# Side-chain swaps in a minibinder against phosphopantetheine adenylyltransferase

How can a small protein cover a surface that mixes oily side chains, charged groups and exposed backbone? Burying hydrocarbon is generally favorable, but polar groups taken out of water need new partners. That is the problem posed by this site on phosphopantetheine adenylyltransferase from Lentisphaerota.

Target sequence: MKTVLYPGSFDPFTNGHRDLVARAGLLFDQVIVAVAVNSEKSPMFTLEERKELIEKSCADLPHVKVVAFRGLVVDAIEKYNAQAVLRGLRAFSDFEYELQMALMNRSLRRECETIFMMPTLENSYVASRLVKEVAALKGNYRQYVPEVVAEAIEAKLAERRGGND

Starting minibinder, 80 residues: HSKRDGLMEVKVVTLKLSNGKLVKHAIIRKEREGIVMILVIPLMKDGVDLLEEILDYFKEYYNEEGVKKLEKVIEEAKKQ

Here is the predicted structure of the unmutated complex.
């Protein structure tokens, strides 16, 4: 069984994330979406909310499994017996950074390969931070995320307004 | 003076995007200095532009046959 690990905070999970996860099934029998437990100081969604949203967003993708992890990505790679790590690739600067990380992994660990997958133009890759910024400014964030995630963001924003006028 | 001691293999596959569109992708497996990386690049405008941007790096460090295959893939993708 060929397994790839896709680590991240996924706060929230985006259409760009889903596009990468779906296409990784071309190369691997299993994609483990590994949600980082403590990657942000003030997450929009709890760990359990993030896991559930990813599971629902990928319900039609049988190759996907969602887990939580704490600590280093290299330790998660070993824990889940992954042959590779999935990374997004949008620009040459992403390539340079990931090359530096691969060189470091060689010096620390030697068996994990990195898959760099570029998102498509039609599934615009928008970082989770930008999604949150657009939502805070009452912009159209729905176009960047799966429907279930959009509904969850709307509910979170409604909670913020729960005080009096 | 560096040698072309890297090994690069290039193939093209067709993937169905989330919007249902079928798009060819270049899959590039490259190995050098004990590091293996796999690039999965859609052969659309931005992907072809990225491949061209990094082509000089591949030419410097990787096998001639792999580089020629990549150049052919890029040129065919530009013709649509």
């Amino acid at each position: 069984m060929k397994t790839v690990l896709y680590p991240g905070s996924f706060d929230p999970f985006t259409n760009g994330h889903r596009d990468l996860v779906a296409r990784a099934g071309l190369l691997f029998d299993q994609v483990i979406v590994a949600v980082a437990v403590n990657s942000e100081k003030s997450p929009m969604f709890t760990l359990e909310e993030r896991k559930e949203l990813i599971e629902k967003s990928c319900a039609d993708l049988p190759h996907v499994k969602v887990v939580a992890f704490r600590g280093l990505v290299v330790d998660a790679i070993e824990k889940y017996n992954a042959q590779a790590v999935l990374r997004g690739l949008r620009a040459f600067s992403d390539f340079e950074y990931e090359l530096q990380m691969a060189l470091m992994n060689r010096s620390l660990r030697r068996e994990c390969e990195t898959i760099f997958m570029m998102p498509t133009l039609e599934n615009s890759y928008v970082a989770s931070r930008l999604v949150k910024e657009v939502a805070a400014l009452k912009g159209n964030y729905r176009q960047y995320v799966p429907e279930v995630v959009a509904e969850a963001i709307e509910a979170k924003l409604a909670e913020r307004r729960g005080g009096n006028d | 003076h560096s040698k072309r001691d890297g090994l690069m293999e290039v193939k093209v596959v067709t993937l169905k995007l989330s919007n249902g569109k079928l798009v060819k992708h270049a899959i590039i497996r490259k190995e050098r200095e004990g590091i293996v990386m796999i690039l999965v690049i859609p052969l659309m405008k931005d992907g072809v532009d990225l491949l061209e941007e990094i082509l000089d790096y591949f030419k410097e460090y990787y096998n001639e046959e792999g580089v020629k295959k990549l150049e052919k893939v890029i040129e065919e993708a530009k013709k649509q």

Nothing here is measured in the laboratory; all structures and effects on binding are computed. Each mutant is compared with the parent, meaning the best design so far, and every swap is made in the binder.

## Pro42 to Lys

Give a verdict on Pro42 to Lys: tighter, looser or the same binding?

Prediction: Far looser, so the parent keeps proline. In the binder's third strand, Pro42 rests against target Met118 and Thr120. The mutant cannot be placed reliably on the target, leaving lysine's contacts unknown. A compact ring plausibly fits where a long, charged chain does not.

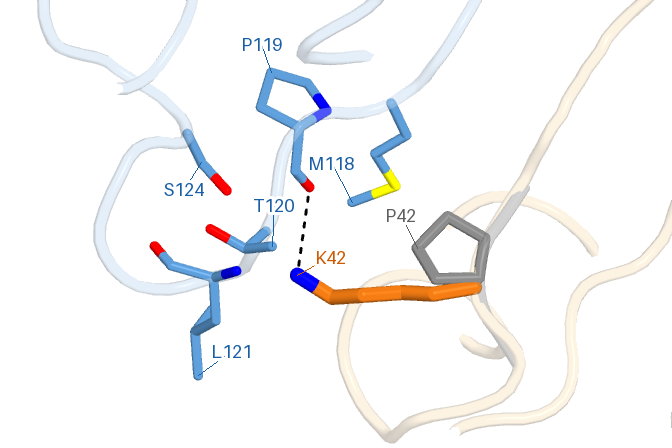
Pro42 to Lys, with the old side chain gray, the new one orange and target residues, including Met118 and Thr120, blue. Throughout, dashed lines are the polar contacts of just the one model drawn; some don't hold up in repeat predictions, and the text doesn't count them.

## Glu33 to Asp

Would Glu33 to Asp be a step backward for this binder?

Prediction: No, more like standing still, and Glu33 stays. Either version of this loop residue hydrogen-bonds through its backbone to target Arg106, which may explain why shortening the side chain matters little.

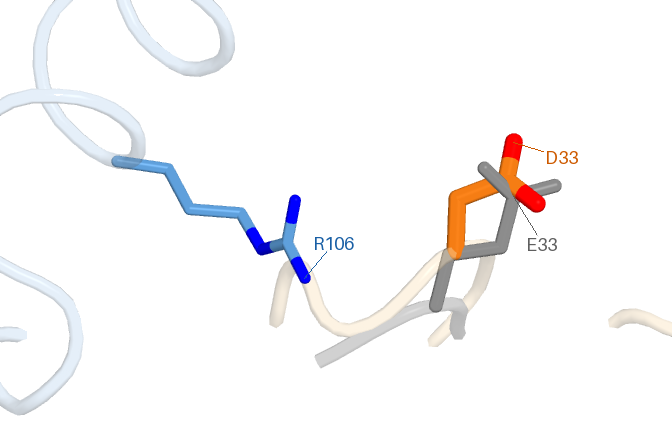
Glu33 to Asp beside target Arg106.

## Val36 to Ile

How is binding affected by Val36 to Ile?

Prediction: It isn't, really, and valine is retained. Val36, in the third strand, lies against target Glu113, whereas isoleucine only grazes target Arg106, Glu113 and Thr114. Binder Lys21 also loses its salt bridge to target Glu122, and binder Asp46 its contact with target Leu121, at no evident net cost.

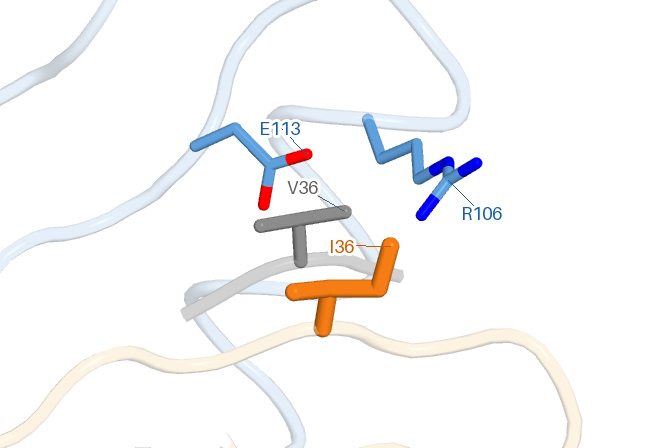
Val36 to Ile with target Arg106 and Glu113.

## Lys30 to Leu

Does Lys30 to Leu make the binder stick better to the target?

Prediction: Yes, it improves binding, and this mutant becomes the parent. Both side chains reach from the second strand to target Phe95. Leucine probably suits that aromatic ring because it offers hydrocarbon without bringing a charge along. The gain comes despite the loss of the salt bridge between binder Lys21 and target Glu122.

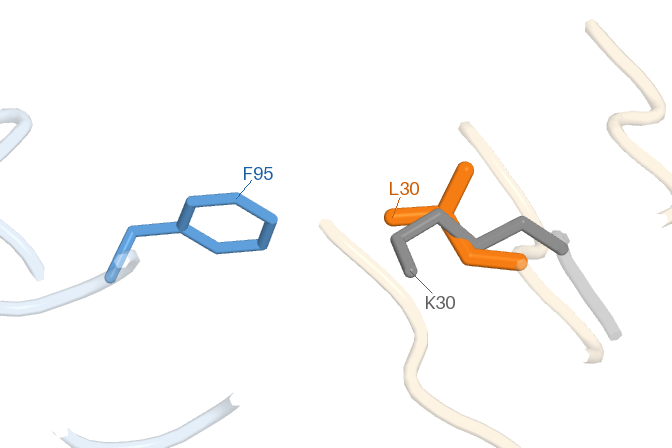
Lys30 to Leu beside target Phe95.

## Val36 to Thr

Gain, loss or no change from Val36 to Thr?

Prediction: No change, so the parent stands. Threonine has nearly the shape of valine, with a hydroxyl replacing a methyl, and it keeps the contact with target Glu113. This strand position appears tolerant of modest polarity.

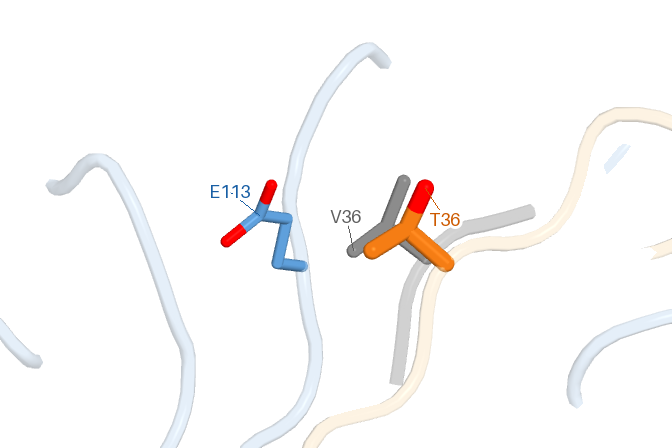
Val36 to Thr next to target Glu113.

## Asp46 to Tyr

Does Asp46 to Tyr strengthen the binder's hold on the target?

Prediction: No, binding stays roughly where it is, and the swap is dropped. Asp46, in the binder's first helix, only brushes target Met118. Tyrosine lies against target Met118, Pro119 and Thr120 and hydrogen-bonds to the backbone of the latter two. The contacts do not explain why this brings no benefit.

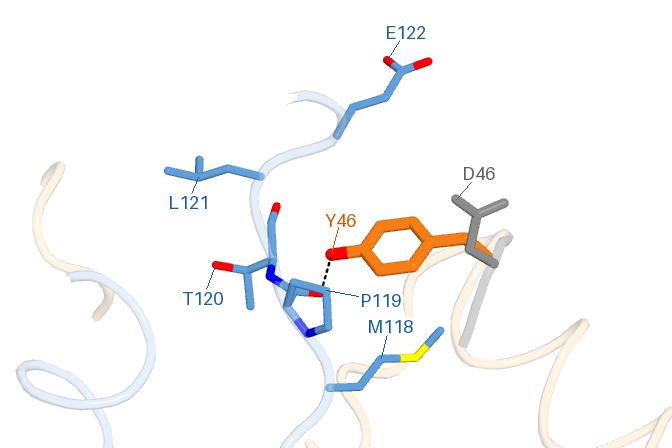
Asp46 to Tyr with target Met118, Pro119 and Thr120.

## Leu30 to Phe

Is binding tighter, looser or the same with Leu30 to Phe?

Prediction: About the same, and leucine stays. Phenylalanine meets target Phe95 as leucine does, while binder Tyr57 loses contact with target Phe92. An aromatic ring seems to offer no net advantage over an aliphatic chain here.

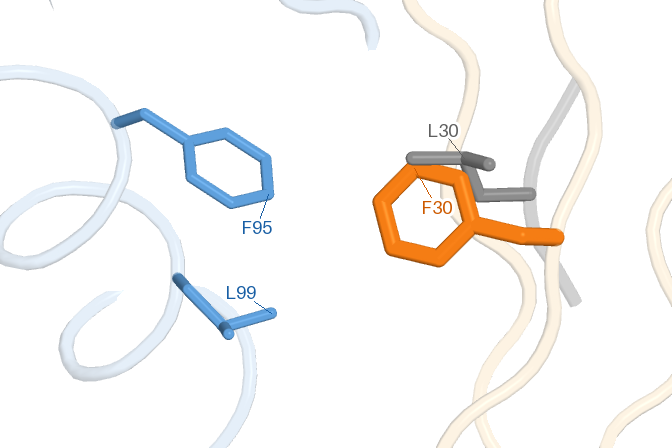
Leu30 to Phe with target Phe95 and Leu99.

## Ile38 to Thr

Would Ile38 to Thr set this binder back?

Prediction: No, it is a step forward, and Thr38 joins Leu30 in the parent. Ile38, in the third strand, forms backbone hydrogen bonds with the backbone of target Thr114 and Phe116, and touches target Ile115. Threonine preserves all of this and adds a hydrogen bond to target Glu113, which loses its salt bridge with binder Arg29. The likely advantage is a side chain that remains beta-branched, as strands prefer, while offering the carboxylate a hydroxyl.

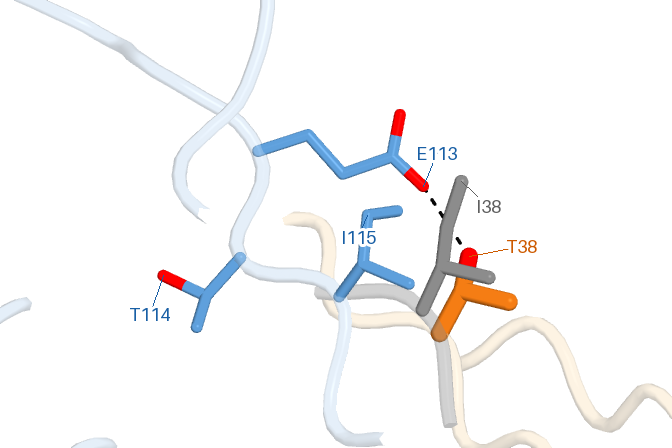
Ile38 to Thr alongside target Glu113, Thr114 and Ile115.

## Met44 to Leu

What does Met44 to Leu do to binding?

Prediction: Very little, and methionine remains. This loop residue only skims target Thr120 in the parent, and leucine finds no lasting contact, so there is probably little to lose. The backbone hydrogen bond from binder Glu33 to target Arg106 also disappears.

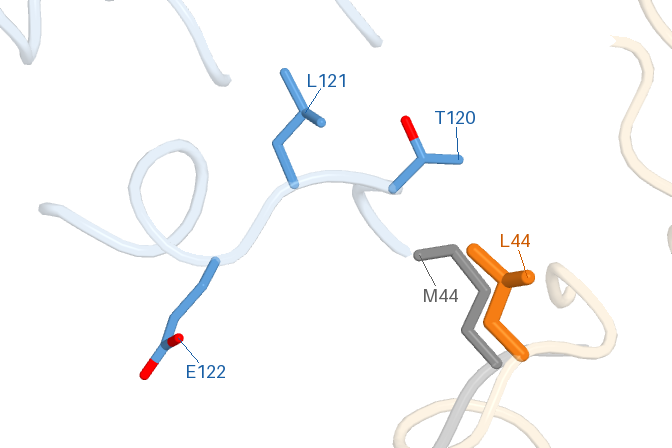
Met44 to Leu with target Thr120, Leu121 and Glu122.

## Asp46 to Ala

Does the binder stick better with Asp46 to Ala?

Prediction: No, binding is about level, and the parent is unchanged. Aspartate and alanine each make only glancing contact with target Met118, suggesting that the charge on this helix position contributes little.

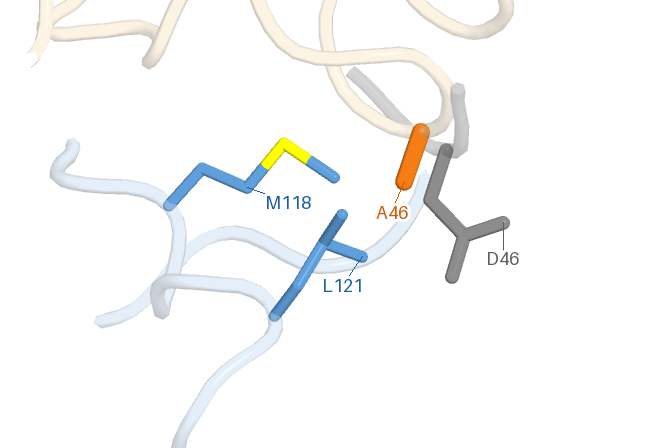
Asp46 to Ala with target Met118 and Leu121.

## Val40 to Ile

Does Val40 to Ile bring a gain, a loss or no change?

Prediction: No change, so valine stays. In the third strand, Val40 nestles against target Leu27 and Met117, while its backbone pairs with that of target Phe116 and Met118. Isoleucine keeps these interactions and also reaches target Ile115. There is apparently room for the extra carbon, but no reward for it.

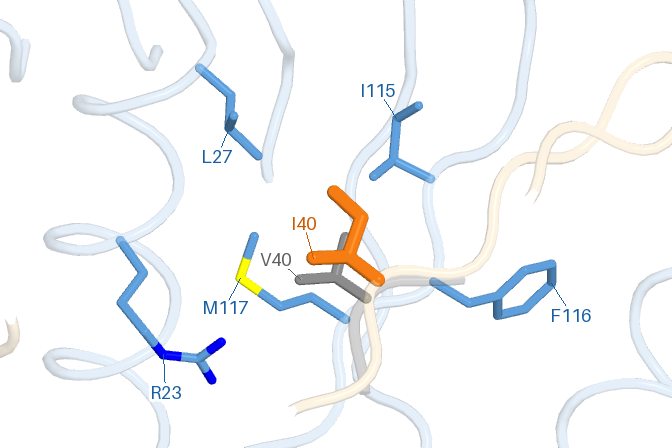
Val40 to Ile among target Leu27, Ile115 and Met117.

## Glu53 to Ser

Is the binder's grip strengthened by Glu53 to Ser?

Prediction: No, it stays much as it is, and the swap is not kept. From the first helix, both glutamate and serine scarcely reach target Phe92. With so marginal a contact, length and charge seem to count for little.

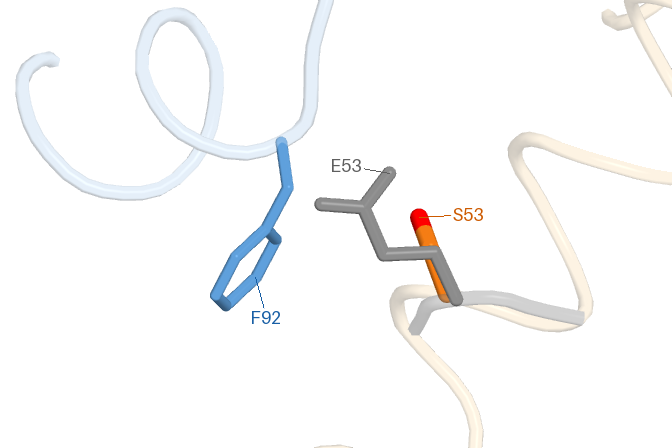
Glu53 to Ser near target Phe92.

## Leu30 to Phe alongside Thr38

With Thr38 now in the parent, what is the verdict on Leu30 to Phe: tighter, looser or the same?

Prediction: The same, and leucine again stays. Either residue contacts target Phe95, but other contacts shift. Binder Arg29 regains its salt bridge to target Glu113, and binder Arg32 and Ile54 meet target Leu103 and Phe95, respectively. Meanwhile binder Glu33, Met37 and Tyr57 lose their respective links to target Arg106, Phe95 and Phe92. These changes may simply cancel.

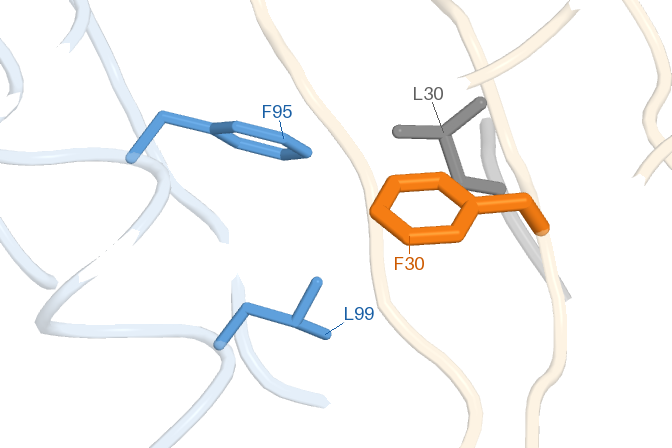
Leu30 to Phe beside target Phe95 and Leu99.

## Ile54 to Asn

Would Ile54 to Asn be a step backward?

Prediction: No, a step forward, and Asn54 enters the parent. Both residues touch target Phe92 from the first helix, so the local contact does not explain why a polar amide does better. Elsewhere, binder Phe58 now reaches target Phe92, and binder Ile35 trades target Arg106 for Leu99. Binder Glu33 loses its backbone hydrogen bond to target Arg106, and binder Leu50 leaves target Leu89. The benefit may come from this wider resettling of the interface.

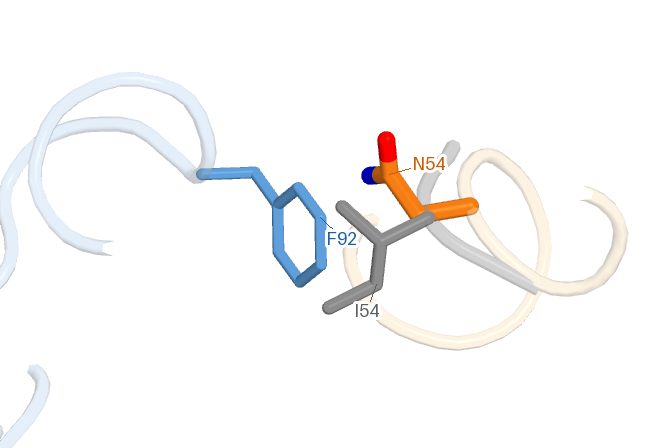
Ile54 to Asn next to target Phe92.

## Ile35 to Met

How does binding respond to Ile35 to Met?

Prediction: Hardly at all, and isoleucine is kept. Ile35, in the third strand, sits against target Leu99 and Ala102. Methionine keeps the alanine contact but exchanges target Leu99 for Leu103 and Arg109, and binder Glu33 gains a salt bridge to that arginine. The two nonpolar side chains seem to cover neighboring patches about equally well.

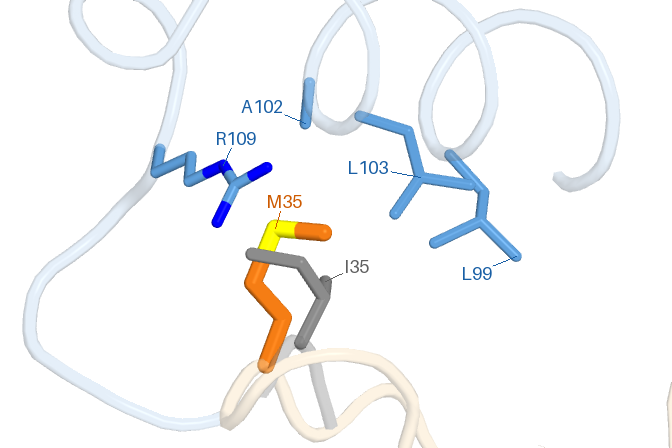
Ile35 to Met with target Leu99, Ala102, Leu103 and Arg109.

## Val40 to Asn

Does Val40 to Asn help the binder stick to the target?

Prediction: No, it makes binding worse, and valine is retained. Asparagine preserves the backbone pairing with target Phe116 and Met118 and the contact with target Met117. It gains a hydrogen bond to target Arg23 but loses target Leu27. Since valine and isoleucine both reach that leucine and fare alike, the new bond probably cannot repay the loss of a nonpolar, strand-favoring side chain.

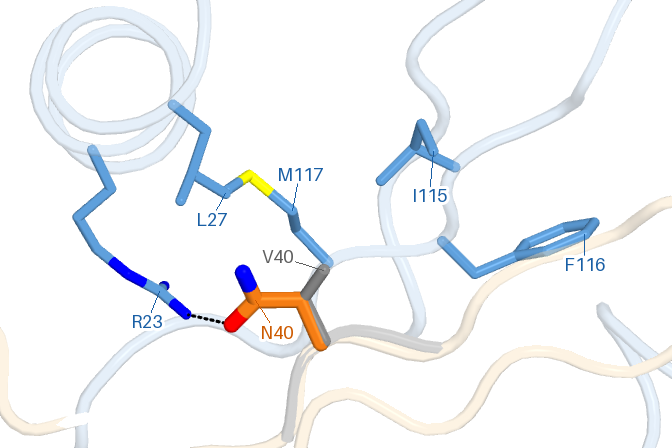
Val40 to Asn among target Arg23, Leu27 and Met117.

## Asp46 to Ala alongside Asn54

With Asn54 in the parent, is there a gain, a loss or no change from Asp46 to Ala?

Prediction: No change, and aspartate remains. Both residues still only graze target Met118. Taken with the tyrosine mutant, this suggests a position with little influence on modelled binding.

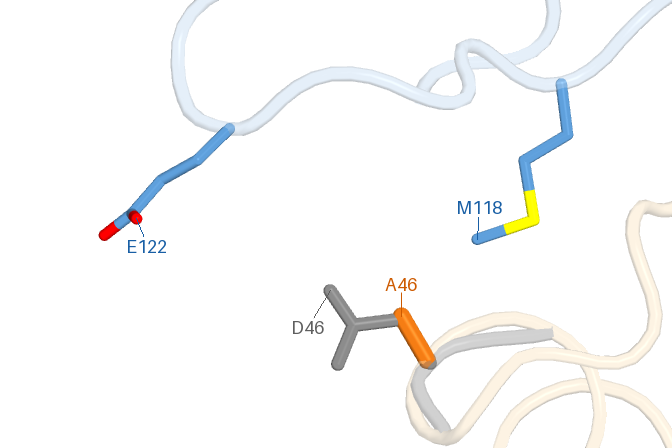
Asp46 to Ala with target Met118 and Glu122.

## Lys30 to Leu, Ile38 to Thr and Ile54 to Asn together

The best design in the series carries these three swaps. It is predicted to bind far better than the starting design, and its interface is modelled with confidence.

Final sequence: HSKRDGLMEVKVVTLKLSNGKLVKHAIIRLEREGIVMTLVIPLMKDGVDLLEENLDYFKEYYNEEGVKKLEKVIEEAKKQ

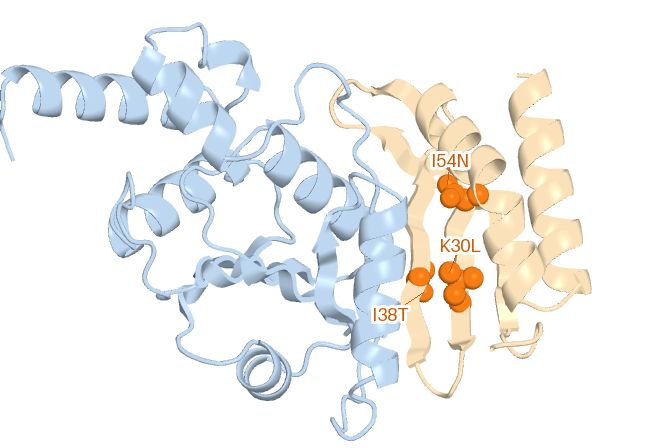
The whole final complex, with the target pale blue, the binder pale orange and the side chains that differ from the start as orange spheres.

## What this target wants from a binder

The predictions favor a binder strand that pairs, through positions 38 and 40, with the backbone of target Thr114, Phe116 and Met118. Side chains along it should match their own neighbors: threonine at 38 to hydrogen-bond with target Glu113, valine or isoleucine at 40 against target Leu27 and Met117, and proline at 42 against target Met118 and Thr120.

They also favor covering the target's helical patch of Phe92, Phe95 and Leu99. Binder position 30 does better with a nonpolar side chain than with lysine, and binder Ile35, Met37, Leu39, Leu50, Tyr57 and Phe58 extend that cover. At binder position 54, however, asparagine is preferred to isoleucine, possibly for indirect reasons.

The predictions argue against lysine at binder position 42 above all, and against asparagine at 40. The swaps tried at 33, 35, 36, 44, 46 and 53 make little difference, even when they add contacts, so an extra contact alone is no reason to expect tighter binding.